Engineer: The target is a guanylate cyclase domain-containing protein, possibly just one domain of it: MNVNDGTIDAVYELVVGVDVRKSSAYDDRGKVRMRRQLYTVLNRAFGLAGVPATAVHQEDRGDGVLATIASSVPPSRIVGVWLTEVHEQLRQENENAELPLGLRIGLHVGPVTHDAKGVSGHAVDLACRLTDADAGRHLLERERADLVVVVSDSLYREVVRHGGRFVDPGHYAPARLALKDDEVPAWLRLPGRPRPEALTPAAPAAPGGPDRPDAPEDPPAPIPGPVAPPVAPGGISFGEIQVDGDLSVNQGNTYRAPVHIGRTVKGGHRA

The starting nanobody is: QVQLQESGGGLVQAGGSLRLSCAASGNTSNLNNMGWYRQAPGKEREFVAAIYQFDHTEYADSVKGRFTISRDNAKNTVYLQMNSLKPEDTAVYYCASGADRYWGQGTQVTVSS

Co-folded model of the target and the binder:
């Protein structure tokens, strides 16, 4: 038996799912241009975040991208500088666009298997489902935004919650997402905007029949697991902090930190 | 199960040119981002250039304007055109891909004054 079949070994990587809003609205030539714009936005952001191209594995999905990021890249770099640059690059691409590009991004860190067919594993499945979640679609549409980010609960707890350069946990709203047969916690963010308010379905939230037996409790505030409590329906100050001139971005901070390139991890260096 | 093979290294006079090639073989159907690193004796390995799918490129400041990376997707091959070579460019050049999982064996470039 050939030990090289060890291709089943999983490695912890950050998984990035990216889907394009309403891709069916593009005609054939528009899809070619849309795909080029999509990769331009993502890849410029990687460069500006100091993430070398070789540390990024990307699989084309037609109307989206599935990527994994080498474990040598700190996940905080992706949820921080990279997301900020994706938003900025997307804004620039959309300024004169006839059909503005809209993106949903799902993020999760977990075990990823690389084999002859590409990447696979539960971490990939979860990232893809976060990317496709209805909560993200509704938030993108309701807020008339061009970028929404859905982060797994584990990535939020282990990385986002601790803060850091361009990482503000106060910009994320909790949500419980219906994914296949289950309901999982996740966190939603609209880059460039304050923390999203609680999601309200466009249609009445029919609770699937009479499964609301708790009506006689306290006046039903939208507390039982809503995405975002209406803590400050117009007074939240996160947006102020985000645009404050004290941010390093306004002080000429370049996102091209060489540290990820300068790592001397000898993974492929077999001279 | 991807193999990367560099070629095109050698000895060249300062001011000269070389073209490196990195050919990918094996299951390359999803091989999209490729790049070059170099390591001089006694120094840490450093980034040189990379190319994304759809031809977006990146260069280290030390090589901008002198080096050009390109690819031929039909051949699964990436090229590094190195012009105006300097002794400081002397190094072993490595090709890398796949979120840094796949590395070539390296090709020596020596630039003499």
């Amino acid at each position: 038996m050939n030990v090289n079949d060890g291709t089943i070994d999983a490695v912890y990587e950050l998984v990035v799912g990216v889907d394009v809003r309403k891709s069916s609205a593009y005609d054939d030539r528009g899809k070619v241009r849309m795909r080029r714009q999509l990769y331009t936005v993502l890849n410029r952001a990687f460069g500006l975040a100091g993430v070398p191209a070789t540390a990024v594995h990307q699989e084309d999905r037609g109307d989206g991208v599935l990527a994994t990021i080498a474990s040598s890249v700190p996940p905080s770099r992706i949820v921080g500088v990279w997301l900020t640059e994706v938003h900025e690059q997307l804004r620039q691409e959309n300024e004169n666009a006839e059909l503005p590009l809209g993106l949903r991004i799902g993020l999760h860190v977990g075990p990823v298997t690389h084999d002859a067919k590409g990447v696979s594993g539960h971490a990939v499945d979860l990232a893809c489902r976060l990317t496709d979640a209805d909560a993200g679609r509704h938030l993108l549409e309701r807020e008339r935004a061009d970028l929404v980010v859905v982060v797994s609960d584990s990535l939020y707890r282990e990385v986002v919650r601790h803060g850091g350069r361009f990482v503000d946990p106060g910009h994320y709203a909790p949500a419980r997402l219906a994914l296949k047969d289950d309901e999982v916690p996740a966190w939603l963010r609209l880059p460039g905007r304050p923390r999203p308010e609680a999601l309200t379905p466009a249609a009445p939230a029919a609770p699937g029949g009479p499964d609301r037996p708790d009506a006689p409790e306290d006046p039903p505030a939208p507390i039982p697991g809503p995405v975002a409590p209406p803590v400050a329906p117009g007074g939240i100050s996160f947006g102020e902090i985000q645009v404050d001139g004290d941010l390093s971005v306004n002080q000429g901070n370049t996102y091209r930190a060489p540290v990820h390139i300068g790592r001397t991890v000898k993974g492929g260096h077999r001279a | 199960q991807v193999q990367l093979q560099e070629s095109g290294g050698g000895l060249v006079q300062a001011g000269g040119s070389l073209r490196l090639s990195c050919a990918a073989s094996g299951n390359t159907s999803n091989l999209n981002n490729m790049g070059w690193y170099r390591q001089a004796p006694g120094k840490e390995r450093e980034f040189v250039a990379a190319i994304y799918q759809f031809d977006h490129t990146e260069y280290a400041d030390s090589v901008k304007g002198r080096f050009t990376i390109s690819r031929d997707n039909a051949k699964n091959t990436v090229y590094l055109q190195m012009n105006s070579l300097k002794p400081e460019d002397t190094a072993v050049y490595y090709c890398a891909s796949g979120a840094d999982r796949y590395w070539g064996q390296g090709t020596q470039v020596t630039v003499s004054s």

How does it sit?

Analyst: All structures and binding effects here are computed, and none is an experimental measurement. Numbering is sequential along each chain, rather than by an antibody scheme.

The binder's Tyr37 and CDR3 gather around target Thr54, while CDR2 lies against the target helix bearing Tyr39 and Asn43. CDR1 reaches target Gln58 and Ala116, and binder Arg101 forms a salt bridge with target Glu13.

Engineer: What about A96L with G98F? In CDR3, Ala96 rests on target Thr54, and Gly98 grazes Thr54 and His57.

Analyst: Predicted binding is sharply reduced. The variant has no reliable pose, but two bulky side chains may simply not fit beside Thr54.

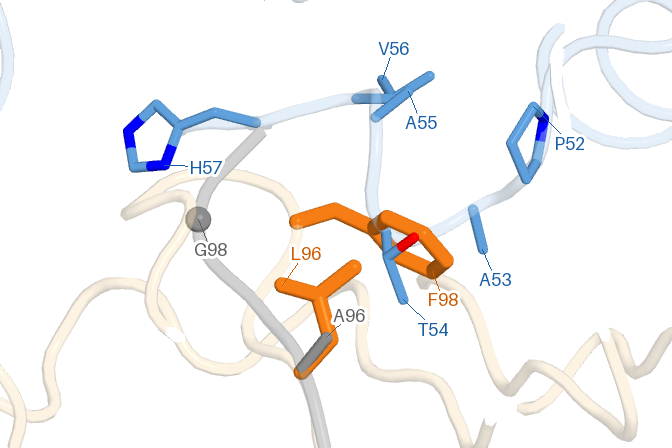
A96L and G98F overlaid on the earlier pose near target Thr54 and His57, with old side chains gray, new ones orange and target residues blue. In every panel, a dashed line is a polar contact in that particular model; only those that persist from model to model count as bonds in the text.

Engineer: And N33Q with A50I? CDR1's Asn33 hydrogen-bonds to target Gln58 and the backbone of Ala53 and Val56. CDR2's Ala50 brushes Ala53.

Analyst: They are expected to hurt badly, and the placement becomes uncertain. Both residues grow, possibly crowding target Ala53.

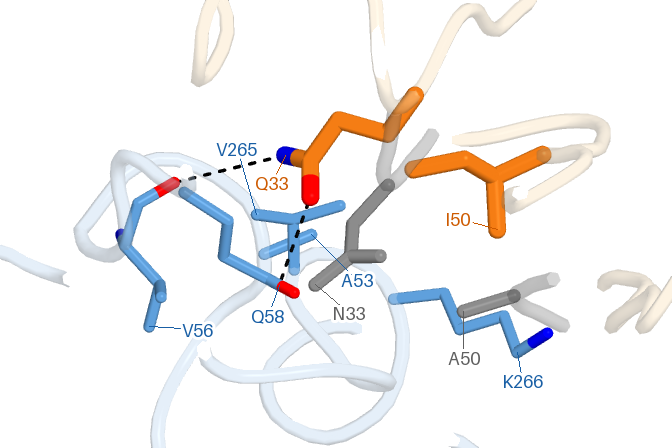
N33Q and A50I with target Ala53, Val56 and Gln58.

Engineer: Take S97N with R101H in CDR3. Ser97 skims target Thr54, while Arg101 pairs with Glu13 and lies against His114.

Analyst: A large drop in affinity is predicted, with no dependable pose. Histidine is shorter and mostly neutral, so it probably cannot keep the salt bridge, though S97N could also contribute.

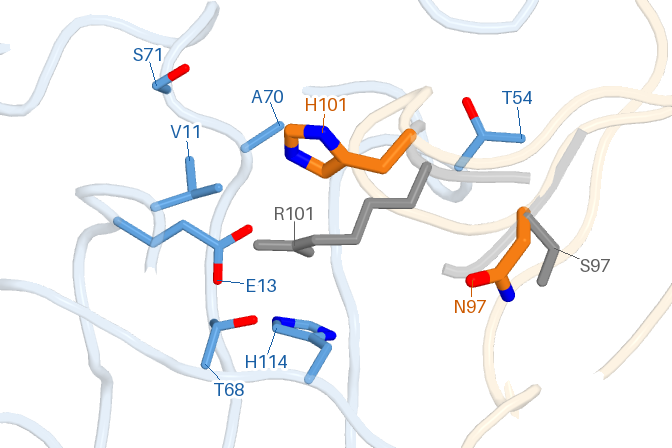
S97N and R101H overlaid on the earlier pose near target Glu13, Thr54 and His114.

Engineer: How about Y52W with E58Q in CDR2? Tyr52 contacts target Asn43, Phe46 and Ala53, and Glu58 bonds to Ala53's backbone.

Analyst: This pair is expected to enhance affinity greatly and becomes the running best. In a shifted pose, Trp52 also reaches target Val56 and Gln58. The binder's Gln58 bonds to the backbone of target Val51 and Ala53 and touches Pro52. The larger ring probably fills the surface better, and an amide can donate to backbone carbonyls where glutamate cannot. Their contributions aren't separable.

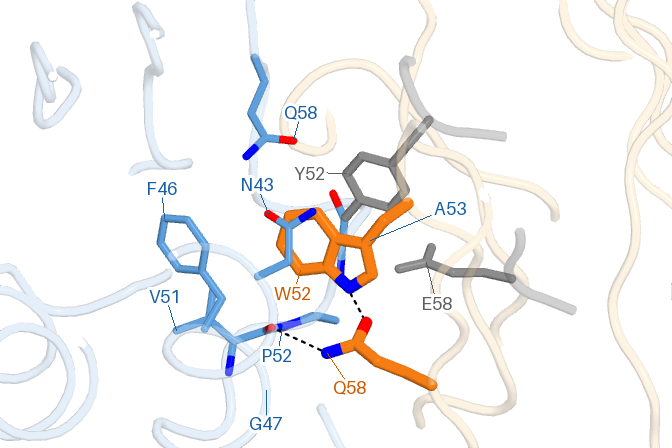
Y52W and E58Q with target Asn43, Phe46, Val51 and Ala53.

Engineer: From there, N33F with D100R? Asn33 bonds to target Val56 and Gln58. CDR3's Asp100 bonds to Thr54 and touches Ala55 and Ala70.

Analyst: Predicted binding is much reduced, and no trustworthy pose emerges. Replacing compact hydrogen-bonding residues with large ones may disrupt both sites.

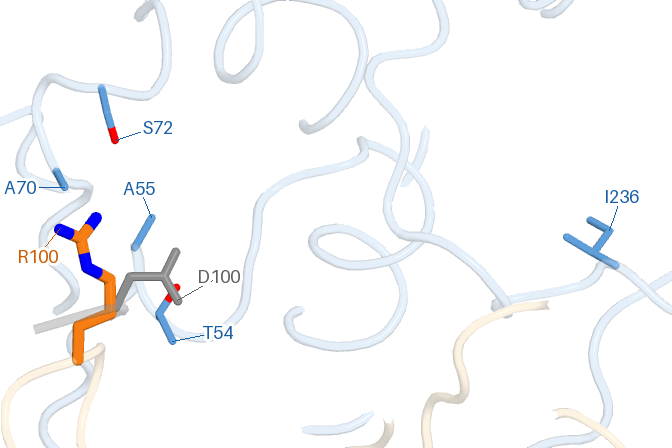
D100R with target Thr54, Ala55 and Ala70.

Engineer: What do S97T and A99L do in CDR3? Ser97 lightly touches target Thr54. Ala99 shares a backbone hydrogen bond with it and contacts Ala70.

Analyst: They are expected to hurt. Leu99 keeps that bond and spreads onto target Ala55, His57, His114 and neighbors, while Thr97 has no lasting contact. The added packing doesn't explain the decline.

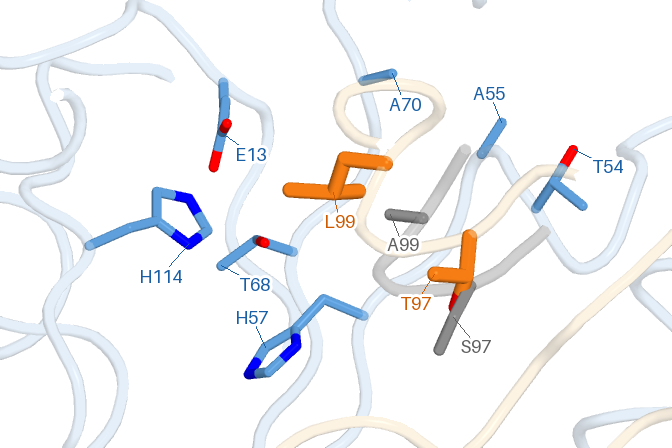
S97T and A99L with target Thr54, His57, Ala70 and His114.

Engineer: Consider N27S with Y102K. CDR1's Asn27 leans on target Ala116, and CDR3's Tyr102 has no stable contact.

Analyst: Expected affinity falls steeply. Neither new residue holds the target, and the binder moves, losing Ala99's backbone bond to target Thr54. The damage may be partly indirect, through loop positioning.

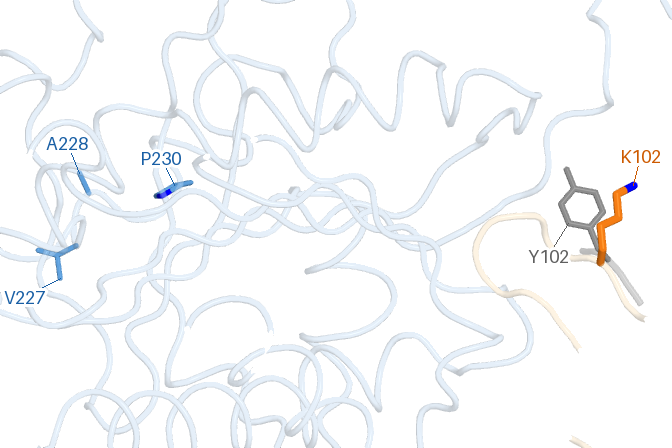
Y102K with target Val227, Ala228 and Pro230.

Engineer: And A50S with A96N? These alanines sit against target Ala53 and Thr54, respectively.

Analyst: Predicted binding is greatly reduced. Ser50 gains a bond to Ala53's backbone and Asn96 still touches Thr54, but binder Asp100 loses a bond to Thr54. Polar groups may be unwelcome in these close quarters.

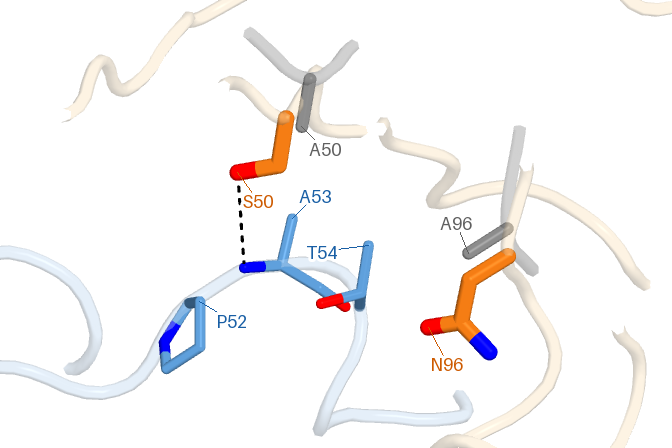
A50S and A96N with target Pro52, Ala53 and Thr54.

Engineer: What about S29E with N33L in CDR1? Ser29 grazes target Ala116, and Asn33 bonds to Val56 and Gln58.

Analyst: These are expected to reduce affinity severely, leaving the pose unresolved. Leucine resembles asparagine in size, but its side chain cannot hydrogen-bond, a plausible cause. Glu29's role is unclear.

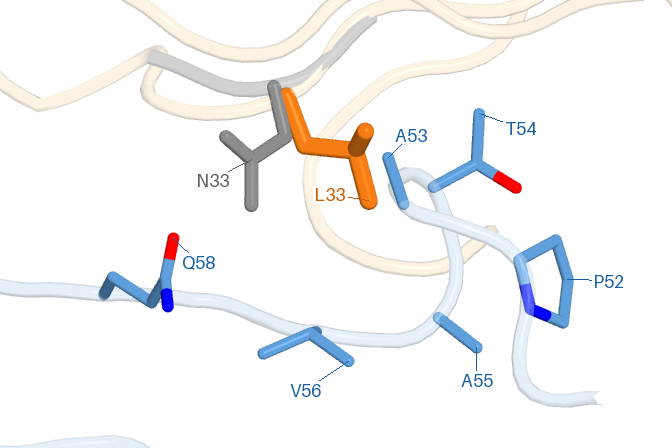
N33L overlaid on the earlier pose near target Ala53, Val56 and Gln58.

Engineer: And F54N alone? CDR2's Phe54 lies against target Tyr39.

Analyst: Predicted binding is improved, making this the running best. Asn54 keeps the Tyr39 contact and adds a hydrogen bond to target Asn43 as the pose adjusts. An amide seems to suit this polar helix face better than a phenyl ring.

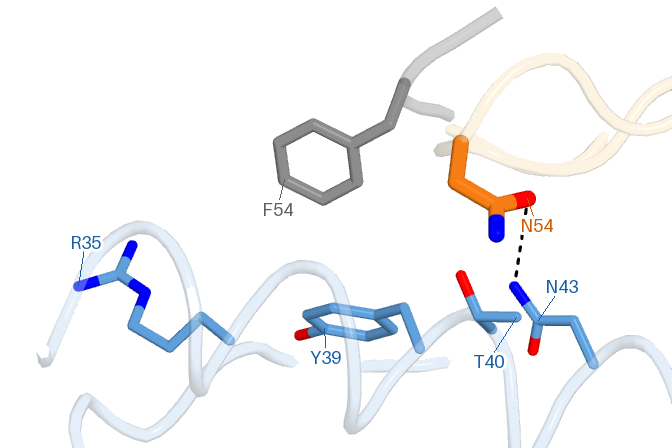
F54N with target Tyr39 and Asn43.

Engineer: Then N54D, changing the residue that touches target Tyr39 and bonds to Asn43?

Analyst: That mutation is expected to hurt. Asp54 still bonds to Asn43 but leaves Tyr39. Carboxylate is costlier to bury and cannot donate hydrogen bonds, which may explain the preference for asparagine.

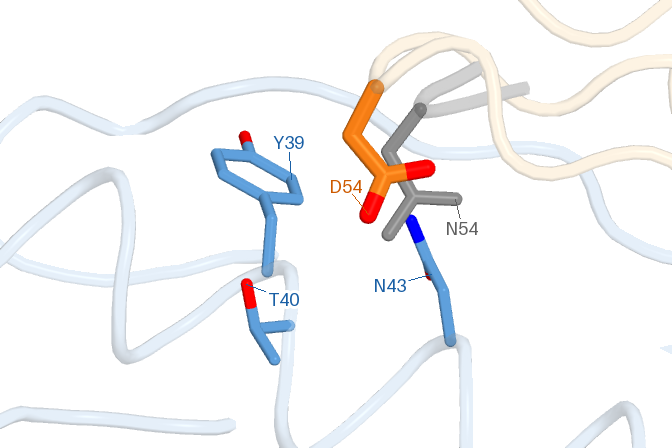
N54D with target Tyr39, Thr40 and Asn43.

Engineer: How do N30Y and H56I fare? CDR1's Asn30 touches target Glu59, while CDR2's His56 now lacks a steady partner.

Analyst: Together they are expected to help, and the running best takes both. Tyr30 rests on target His57 and bonds to His114, which loses a bond to binder Arg101. Ile56 contacts target Asn43, Arg44 and Leu247. Added packing at either end could be responsible.

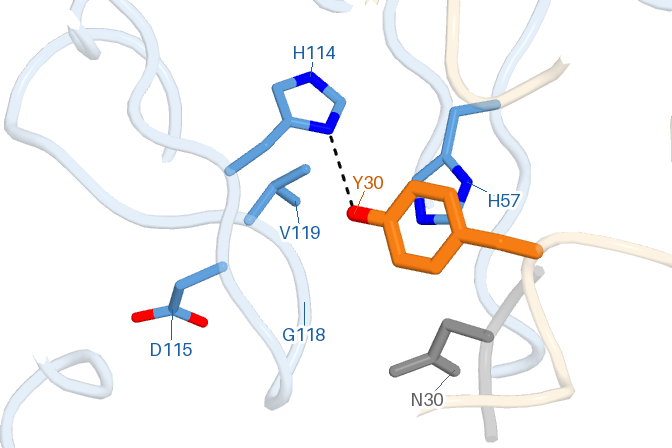
N30Y with target His57 and His114, the old binder overlaid on the new pose.

Engineer: Take D100N with Y102R in CDR3. Asp100 bonds to target Thr54 through backbone and side chain, and Tyr102 brushes His114 and Asp115.

Analyst: Predicted binding is reduced. Asn100 only skims the region around target His114, Arg102 finds no stable partner, and binder Ala99 also releases Thr54. Losing that anchorage is the likely cost.

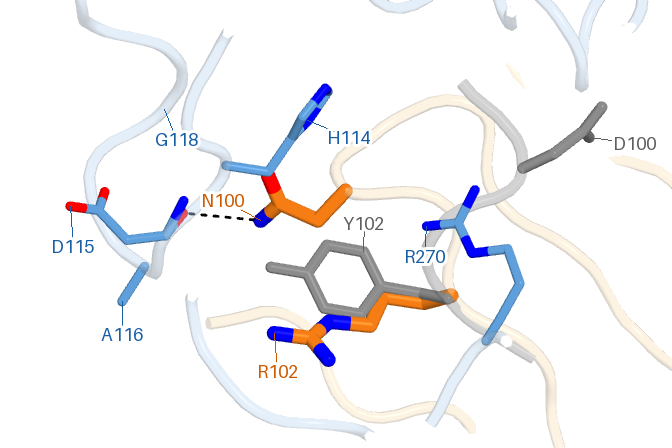
D100N and Y102R with target His114 and Asp115, the old binder overlaid on the new pose.

Engineer: What about Q53L with N54I in CDR2? Both old residues touch target Tyr39, and Asn54 bonds to its backbone and to Asn43.

Analyst: Affinity is expected to decrease. Both still touch Tyr39, and Leu53's backbone bonds to Asn43. However, Asn54's bonds disappear, as do binder Gln58's bonds to target Val51 and Ala53, probably outweighing the gain.

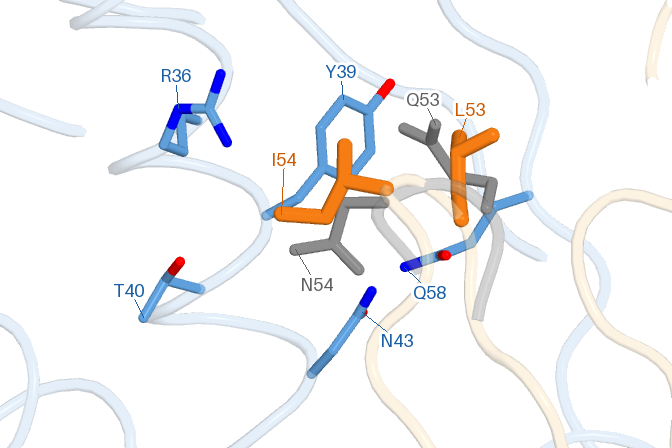
Q53L and N54I with target Tyr39 and Asn43, the old binder overlaid on the new pose.

Engineer: And N33R with W52F? Asn33 bonds to target Val56 and Gln58, while Trp52 spans from Asn43 and Phe46 to those same residues.

Analyst: They are expected to hurt considerably. Arg33 bonds to the backbone of Val56 and Gln58, but Phe52 no longer reaches either, or target Pro52. Reduced ring coverage and arginine's bulk may both matter.

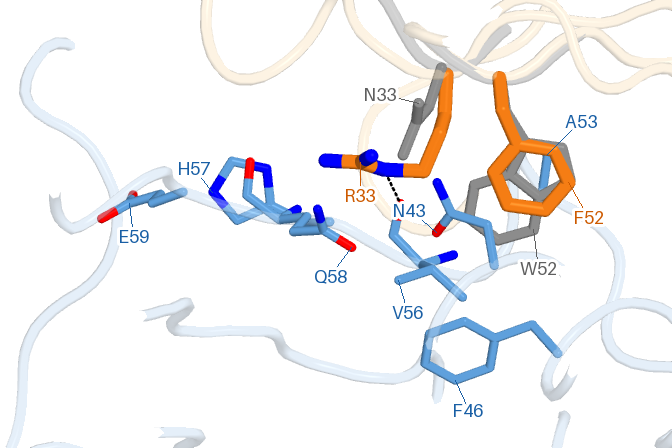
N33R and W52F with target Phe46, Val56 and Gln58, the old binder overlaid on the new pose.

Engineer: What about N33I with S97A? Asn33 bonds to target Val56 and Gln58, and Ser97 just reaches Thr54.

Analyst: Predicted binding drops substantially. Ile33 contacts target Ala53, Val56 and Gln58 without hydrogen bonds, and Ala97 has no persistent contact. Packing apparently cannot replace the amide, although S97A may share the blame.

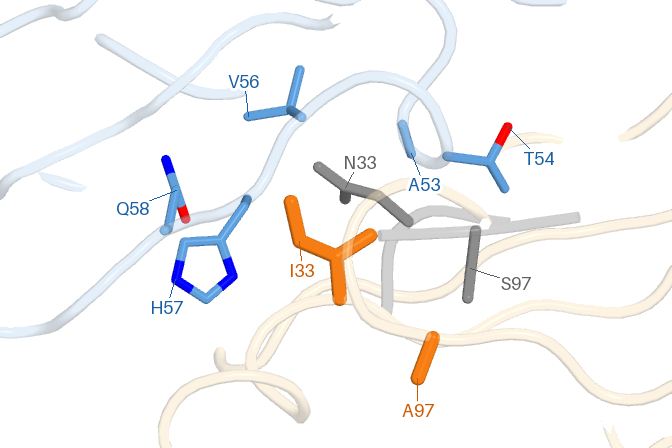
N33I and S97A with target Thr54, Val56 and Gln58.

Engineer: Which design is best overall?

Analyst: The one carrying N30Y, Y52W, F54N, H56I and E58Q. Its predicted binding is greatly improved over the start, with a confidently modelled interface. Its sequence is: QVQLQESGGGLVQAGGSLRLSCAASGNTSYLNNMGWYRQAPGKEREFVAAIWQNDITQYADSVKGRFTISRDNAKNTVYLQMNSLKPEDTAVYYCASGADRYWGQGTQVTVSS

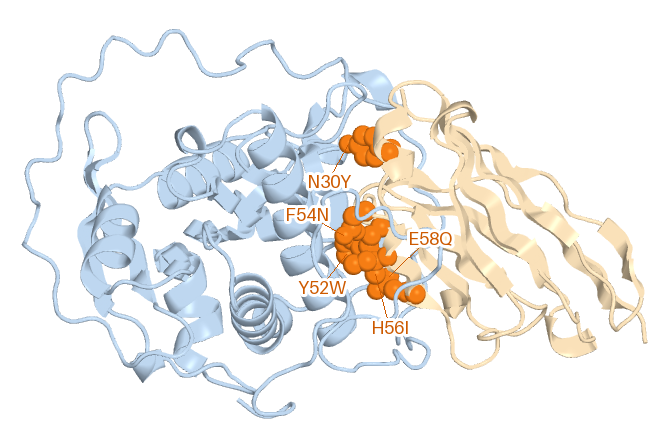
The final complex, with the target pale blue, the binder pale orange and side chains that differ from the start as orange spheres.

Engineer: So what does this target want?

Analyst: The predictions favor a binder that grips the target from Val51 to Gln58. On the binder, that means a broad tryptophan at 52, amides at 33 and 58 for backbone hydrogen bonds, and Tyr37, Ala99 and Asp100 holding target Thr54. Around that core, they favor a neutral amide at 54 against target Tyr39 and Asn43, an aliphatic residue at 56, tyrosine at 30 by target His57 and His114, and Arg101 opposite target Glu13.

They disfavor charge at binder position 54, bulkier or more polar residues at 50 and 96, enlarging 97 through 99, and replacing Asn33. Only position 54 is varied alone, so the other preferences are less certain. Extra contacts seem a poor trade for the hydrogen bonds around target Thr54.